# Mutations in a nanobody designed against OCRL

The target is OCRL inositol polyphosphate-5-phosphatase.

Target sequence: QLPLDFDNNGTEDPPLKIPKEIWLLVDHLYKHACQEEDLFQTPGMQNELQDIIDCLDTTIPVTIPGSNHSVAEALLIFLEALPEPVVCYELYNNCLDSALDSRLCRQVISQLPRVHRNVFRYLMAFLRELLKYSQYNNLNANMIATLFASLMIRPPPKVSGRQSAQERQKSIDFILSFLLSGDEE

Starting nanobody, numbered sequentially like the target: EVQLQASGGGLVQAGGSLRLSCAASGSSIRNLIVAWYRQSPGKERELVAKSYEKLKFYADSVKGRFTISNDAAKNTVDLQMNSLKPEDTAVYYCNAREPPRYIQDDDDEEVWGQGTQVTVSS

In silico complex, binder last:
């Protein structure tokens, strides 16, 4: 099971504060999909995606329908559709400026609002677990970082701007710092 | 390539309603993340609403007043704006992009429509 942090003043508090949809999707993948061949490299099925999205609208479902590939795709869609990315827009430039310095990367994460920081750490723990099964799922650190940087570290919306190649590489390097070294220095 | 055309803007009194429509051409909006953004003079562009299938997100300032809807059969994305306030005055832009479905999905298309002006008078 993925490590979860309680951050409520030392009492027996509710579980880690993250959006339920992220928890449900990631928990499913952690429990069932780490050895799935070509996870995140194969599209899911549209009817299954629709069923999964419907399932997320209910109270806590007993099971999530569909294949692991469809659940993986649902996670990506949910992260992209968030109105603000996991690395909030306010810290986007700080994130890029820190990319080559592991200590600065961790300082940026410490500055995230509590829910954003919890989601970031939860996702990184899951992604590190995927790396342990690379011989089965065919994922490596660079592949994971490339995909998840695009979801989690998005530039503020612009009329004419795209993320530059340099900005994109910095966002990838930021994620790699946490995949290869954990949350702490 | 998908191309987007926004329409439906205009002048309305506070408390009134408008429906913006974004017509897509070139390819289907099915399986795209579609959104409405707005920009007031001197301010940065901000998200108003996002949609993917039944999954919908709204900015706090518009929750309960605005509704985004997508219609793959008509290839449109609409924004129903109710209880309009002078603060909603802005140029509204629609947007569509491919969600990242998997690692080798090279289609990173993000497309913006031309803006449509919404003016809410007191």

All structures and binding effects described here come from computation, not experiment.

## Tryptophan in place of Phe57

The predicted affinity conferred by tryptophan in place of Phe57 trails that of the parent sequence. In the binder's CDR2, phenylalanine rests against target Phe78, Ala81, Leu82 and Pro83. Tryptophan loses Leu82, and although binder Glu53 and Leu55 gain contact with target Ile53, the larger ring probably fits this hydrophobic patch less well.

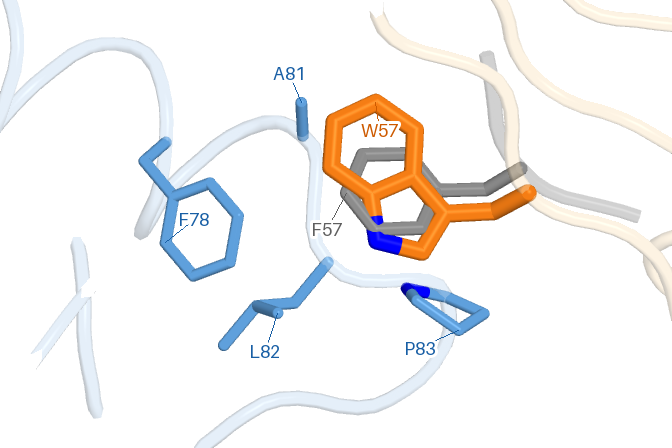
Tryptophan (orange) in place of Phe57 (gray), with target Phe78, Ala81, Leu82 and Pro83 (blue). Throughout, dashed lines are the polar contacts of just the one model drawn; the text counts only contacts that most of the models share.

## Proline in place of Asp107

Our model suggests that proline in place of Asp107 enhances recognition of the target. Neither residue makes a lasting target contact from this CDR3 position, though binder Leu55 now meets target Ile53. Proline may stiffen the loop, but the contacts leave the cause open. The mutant becomes the parent sequence.

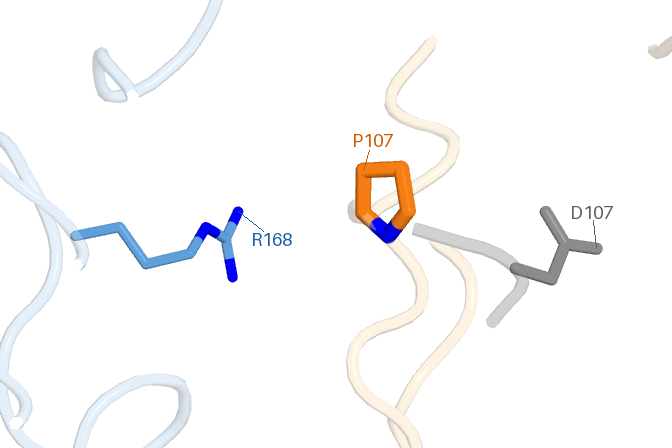
Proline in place of Asp107, with the old binder overlaid on the new pose, and target Arg168.

## Tyrosine in place of Arg97

With tyrosine in place of Arg97, predicted binding is about the same as for the parent sequence. This CDR3 position exchanges a salt bridge to target Glu80 for a hydrogen bond, so a positive charge appears dispensable. Elsewhere, binder Tyr52 reaches target Leu49, while binder Lys50 loses a hydrogen bond to the backbone of target Leu82. Arginine stays.

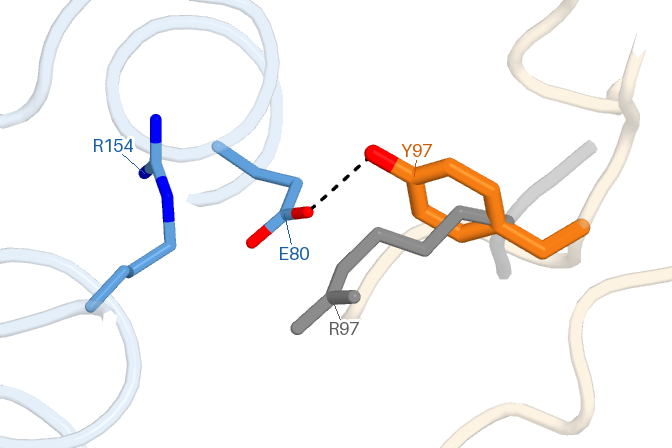
Tyrosine in place of Arg97, with target Glu80 and Arg154.

## Methionine in place of Tyr102

The mutant with methionine in place of Tyr102 looks, in the model, like neither a better nor a worse binder than the parent sequence. Both CDR3 side chains lie along target Gln41, Thr42 and Pro43, suggesting that covering this loop requires no aromatic ring. Tyrosine is retained.

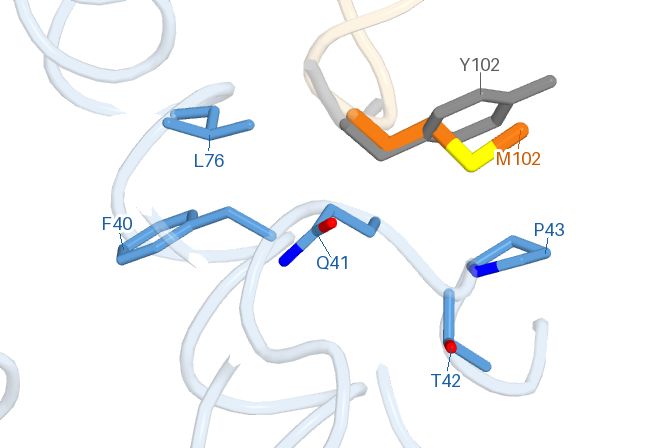
Methionine in place of Tyr102, with target Gln41, Thr42 and Pro43.

## Histidine in place of Arg101

Histidine in place of Arg101 is predicted to hurt binding. Arginine forms a salt bridge from CDR3 to Glu73 on a target helix. Histidine, shorter and mostly uncharged, offers a hydrogen bond instead, apparently an inadequate substitute.

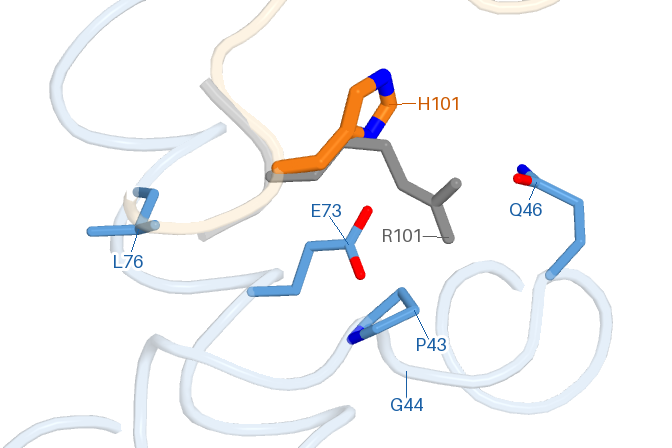
Histidine in place of Arg101, with target Glu73 and its neighbors.

## Lysine in place of Arg97

The computed affinity conferred by lysine in place of Arg97 exceeds that of the parent sequence. Lysine preserves the salt bridge to target Glu80, despite lying near the like-charged target Arg154, and binder Glu109 gains a salt bridge to target Arg162. Since tyrosine also serves here, the benefit may owe more to this adjustment of CDR3 than to charge itself. The mutation is carried forward.

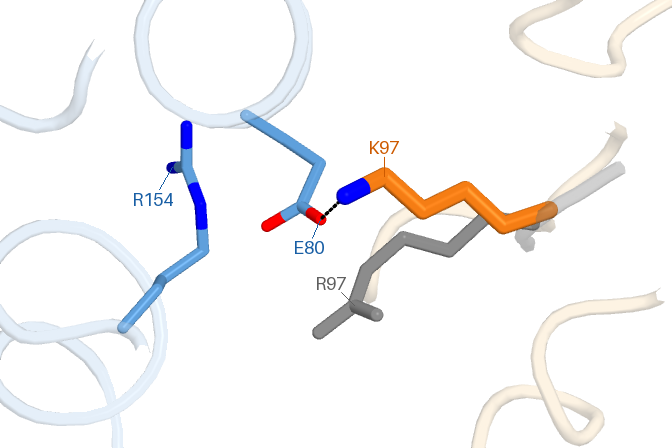
Lysine in place of Arg97, with target Glu80 and Arg154.

## Arginine in place of Tyr52

Our model suggests that arginine in place of Tyr52 severely hinders recognition of the target. Both CDR2 residues touch target Ile77, and binder Trp112 even gains contact with target Pro157. A plausible cause is that a flexible, charged side chain replaces a flat ring on a hydrophobic helix surface.

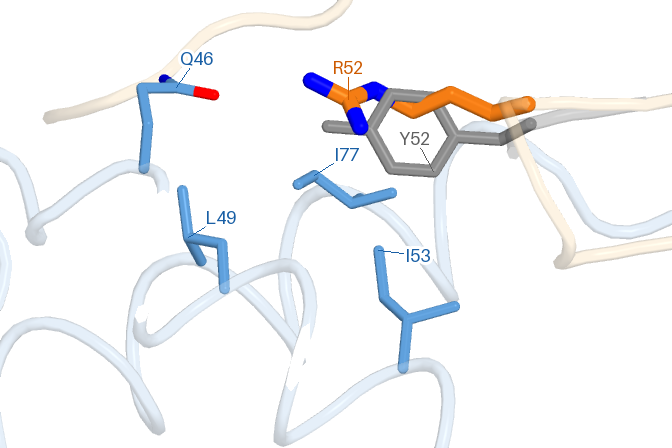
Arginine in place of Tyr52, with target Leu49, Ile53 and Ile77.

## Glutamine in place of Leu55

With glutamine in place of Leu55, modelled binding is far weaker than for the parent sequence. Leucine, in CDR2, nestles against target Ile53 and Phe78, whereas glutamine abandons both to form a hydrogen bond with target Asp57. The salt bridge between binder Glu109 and target Arg162 also disappears. A polar bond seems poor compensation for the lost hydrophobic packing.

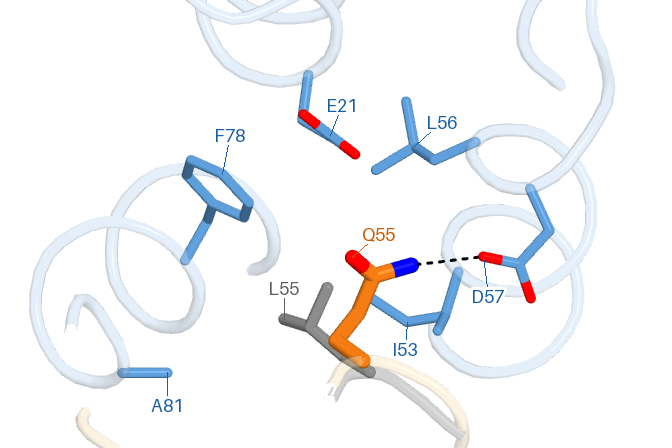
Glutamine in place of Leu55, with target Ile53, Asp57 and Phe78.

## Threonine in place of Glu53

The mutant with threonine in place of Glu53 is expected to bind about as well as the parent sequence. In CDR2, glutamate only grazes target Gln50, while threonine sits against it and forms a hydrogen bond. Gains and losses elsewhere, including lost contact between binder Ile33 and target Ala81, may leave no net benefit. Glutamate remains.

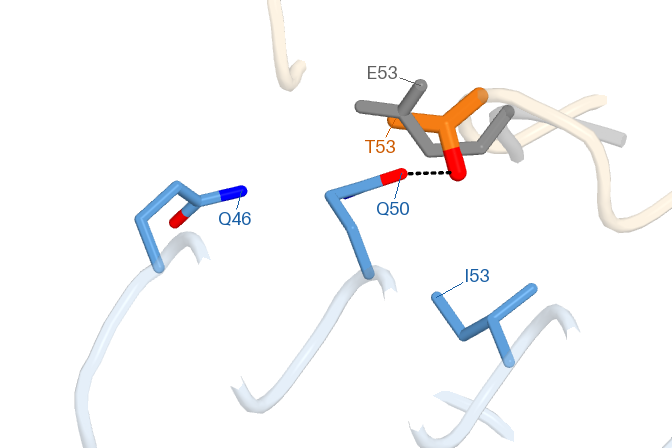
Threonine in place of Glu53, with target Gln46, Gln50 and Ile53.

## Threonine in place of Arg101

Threonine in place of Arg101 hurts predicted binding. It still touches target Glu73 but forfeits both the salt bridge and arginine's hydrogen bond to the backbone of target Gly44. Together with histidine, this points to a need for a long, positively charged side chain.

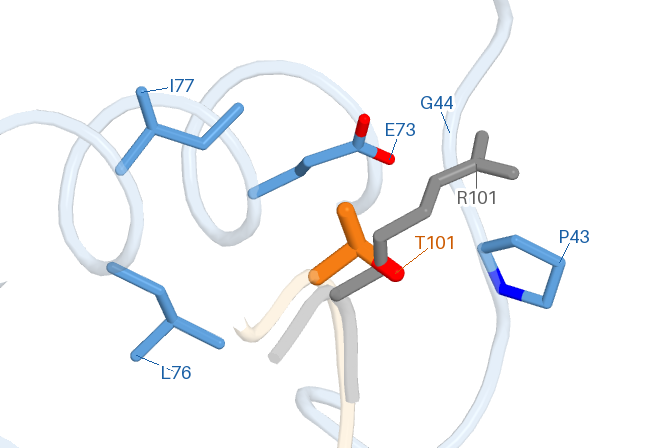
Threonine in place of Arg101, with target Gly44 and Glu73.

## Methionine in place of Tyr52

The predicted affinity conferred by methionine in place of Tyr52 falls far below that of the parent sequence. Contact with target Ile77 survives, though binder Glu109 loses some contact with target Arg162. Because methionine is neutral and hydrophobic, charge alone is unlikely to explain the arginine result, and the missing ring may matter more.

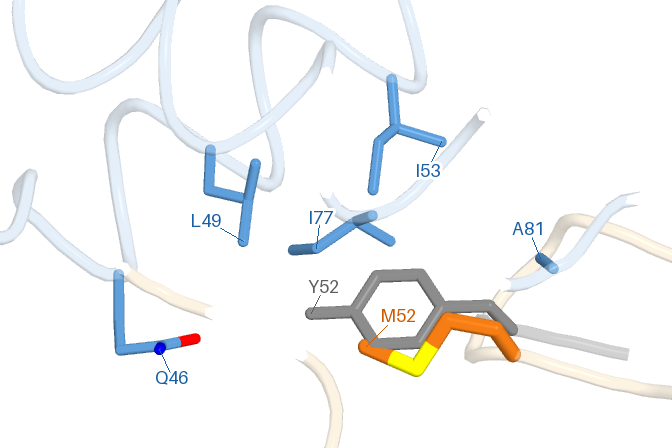
Methionine in place of Tyr52, with target Ile53, Ile77 and Ala81.

## Leucine in place of Tyr52

Our model suggests that leucine in place of Tyr52 greatly impairs recognition of the target. Leucine keeps target Ile77 and adds Ala81, while binder Tyr102 loses target Thr42. These small shifts hardly explain so large an effect, but hydrophobicity alone again appears insufficient.

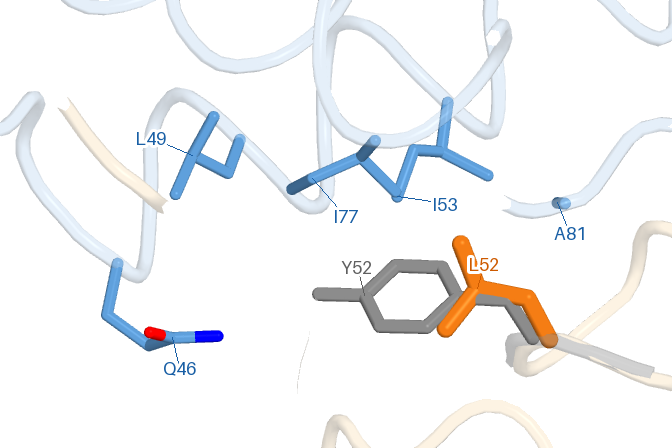
Leucine in place of Tyr52, with target Ile77 and Ala81.

## Phenylalanine in place of Tyr52

With phenylalanine in place of Tyr52, computed binding matches that of the parent sequence. The ring extends its contacts from target Ile77 to Leu49 and Ile53. This implies that the aromatic ring, rather than the hydroxyl, is what the site needs. The parent sequence keeps tyrosine.

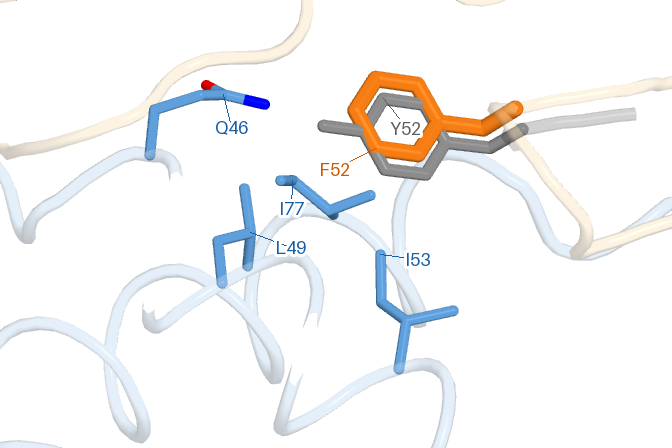
Phenylalanine in place of Tyr52, with target Leu49, Ile53 and Ile77.

## Glutamine in place of Ile33

The mutant with glutamine in place of Ile33 looks like a much worse binder than the parent sequence in the prediction. Isoleucine, in CDR1, sits against target Glu80 and Ala81, which glutamine merely brushes. Hydrogen bonds from binder Asn31 to target Gln46 and from binder Lys50 to the backbone of target Leu82 also vanish. Despite new contacts elsewhere, this suggests that the branched, nonpolar side chain helps seat its neighbors.

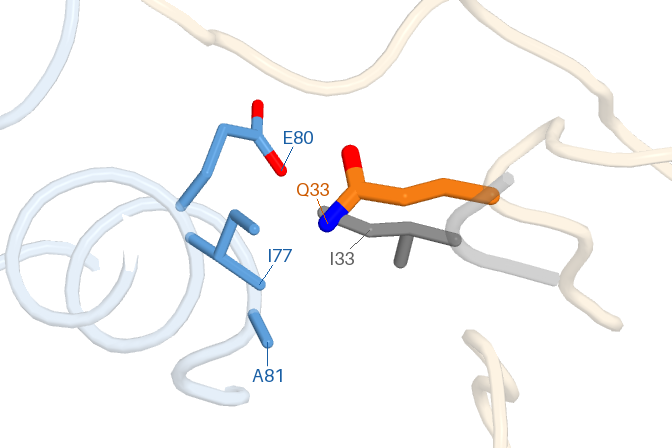
Glutamine in place of Ile33, with target Ile77, Glu80 and Ala81.

## Isoleucine in place of Pro100

Isoleucine in place of Pro100 is predicted to help binding. From CDR3, proline contacts target Leu147 and Leu151. Isoleucine gives up Leu147, keeps Leu151, and both touches target Glu80 and forms a hydrogen bond to it through its own backbone. Proline has no amide hydrogen to donate, so this bond is a likely source of the gain. The mutation joins the parent sequence.

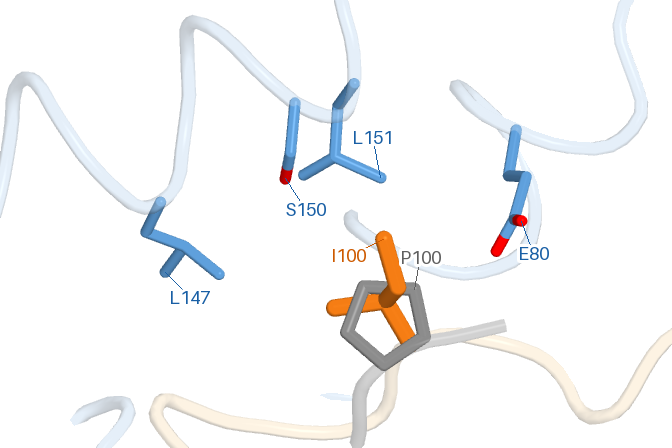
Isoleucine in place of Pro100, with target Glu80, Leu147 and Leu151.

## Histidine in place of Tyr52

The modelled affinity conferred by histidine in place of Tyr52 trails that of the parent sequence. Histidine loses target Ile53 but gains Ala81 and a hydrogen bond to the backbone of Ile77. Target Gln46 exchanges its hydrogen bond with binder Asn31 for one with binder Glu53. The penalty is milder than for arginine, methionine or leucine, consistent with a smaller, more polar ring partly replacing tyrosine's.

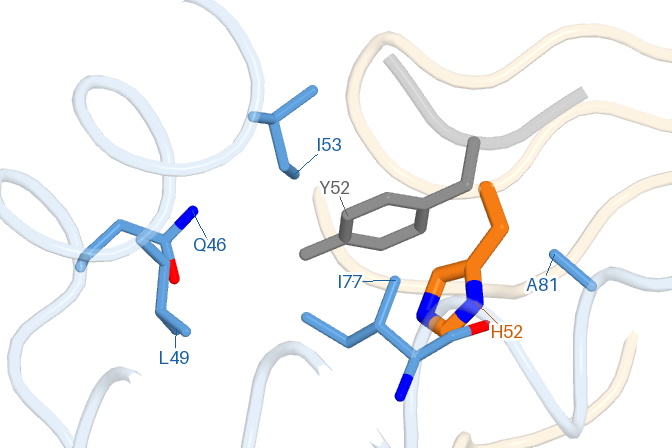
Histidine in place of Tyr52, with target Ile53, Ile77 and Ala81.

## The resulting design

The best design carries lysine in place of Arg97, isoleucine in place of Pro100 and proline in place of Asp107, all in CDR3. It is predicted to bind far better than the starting nanobody, with a confidently modelled interface.

Final sequence: EVQLQASGGGLVQAGGSLRLSCAASGSSIRNLIVAWYRQSPGKERELVAKSYEKLKFYADSVKGRFTISNDAAKNTVDLQMNSLKPEDTAVYYCNAKEPIRYIQDDPDEEVWGQGTQVTVSS

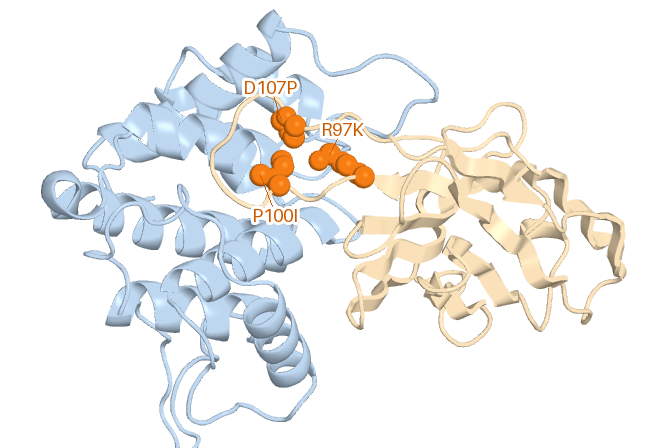
The final complex, with the target pale blue, the binder pale orange and side chains that differ from the start as orange spheres.

## What the target asks of a binder

The predictions favor nonpolar coverage of the target surface formed by Ile53, Ile77, Phe78 and Ala81. On the binder, this means tyrosine or phenylalanine at 52, leucine at 55, phenylalanine at 57 and isoleucine at 33. They disfavor nonaromatic residues or histidine at 52, glutamine at 33 or 55, and tryptophan at 57.

In the binder's CDR3, they favor arginine at 101, paired with target Glu73, over shorter polar residues. Target Glu80 is best served by lysine at 97 and, at 100, a hydrophobic residue such as isoleucine with a free backbone amide. Proline is preferred to aspartate at 107, though it makes no steady contact. Binder positions 53 and 102 appear more forgiving, accepting threonine and methionine respectively.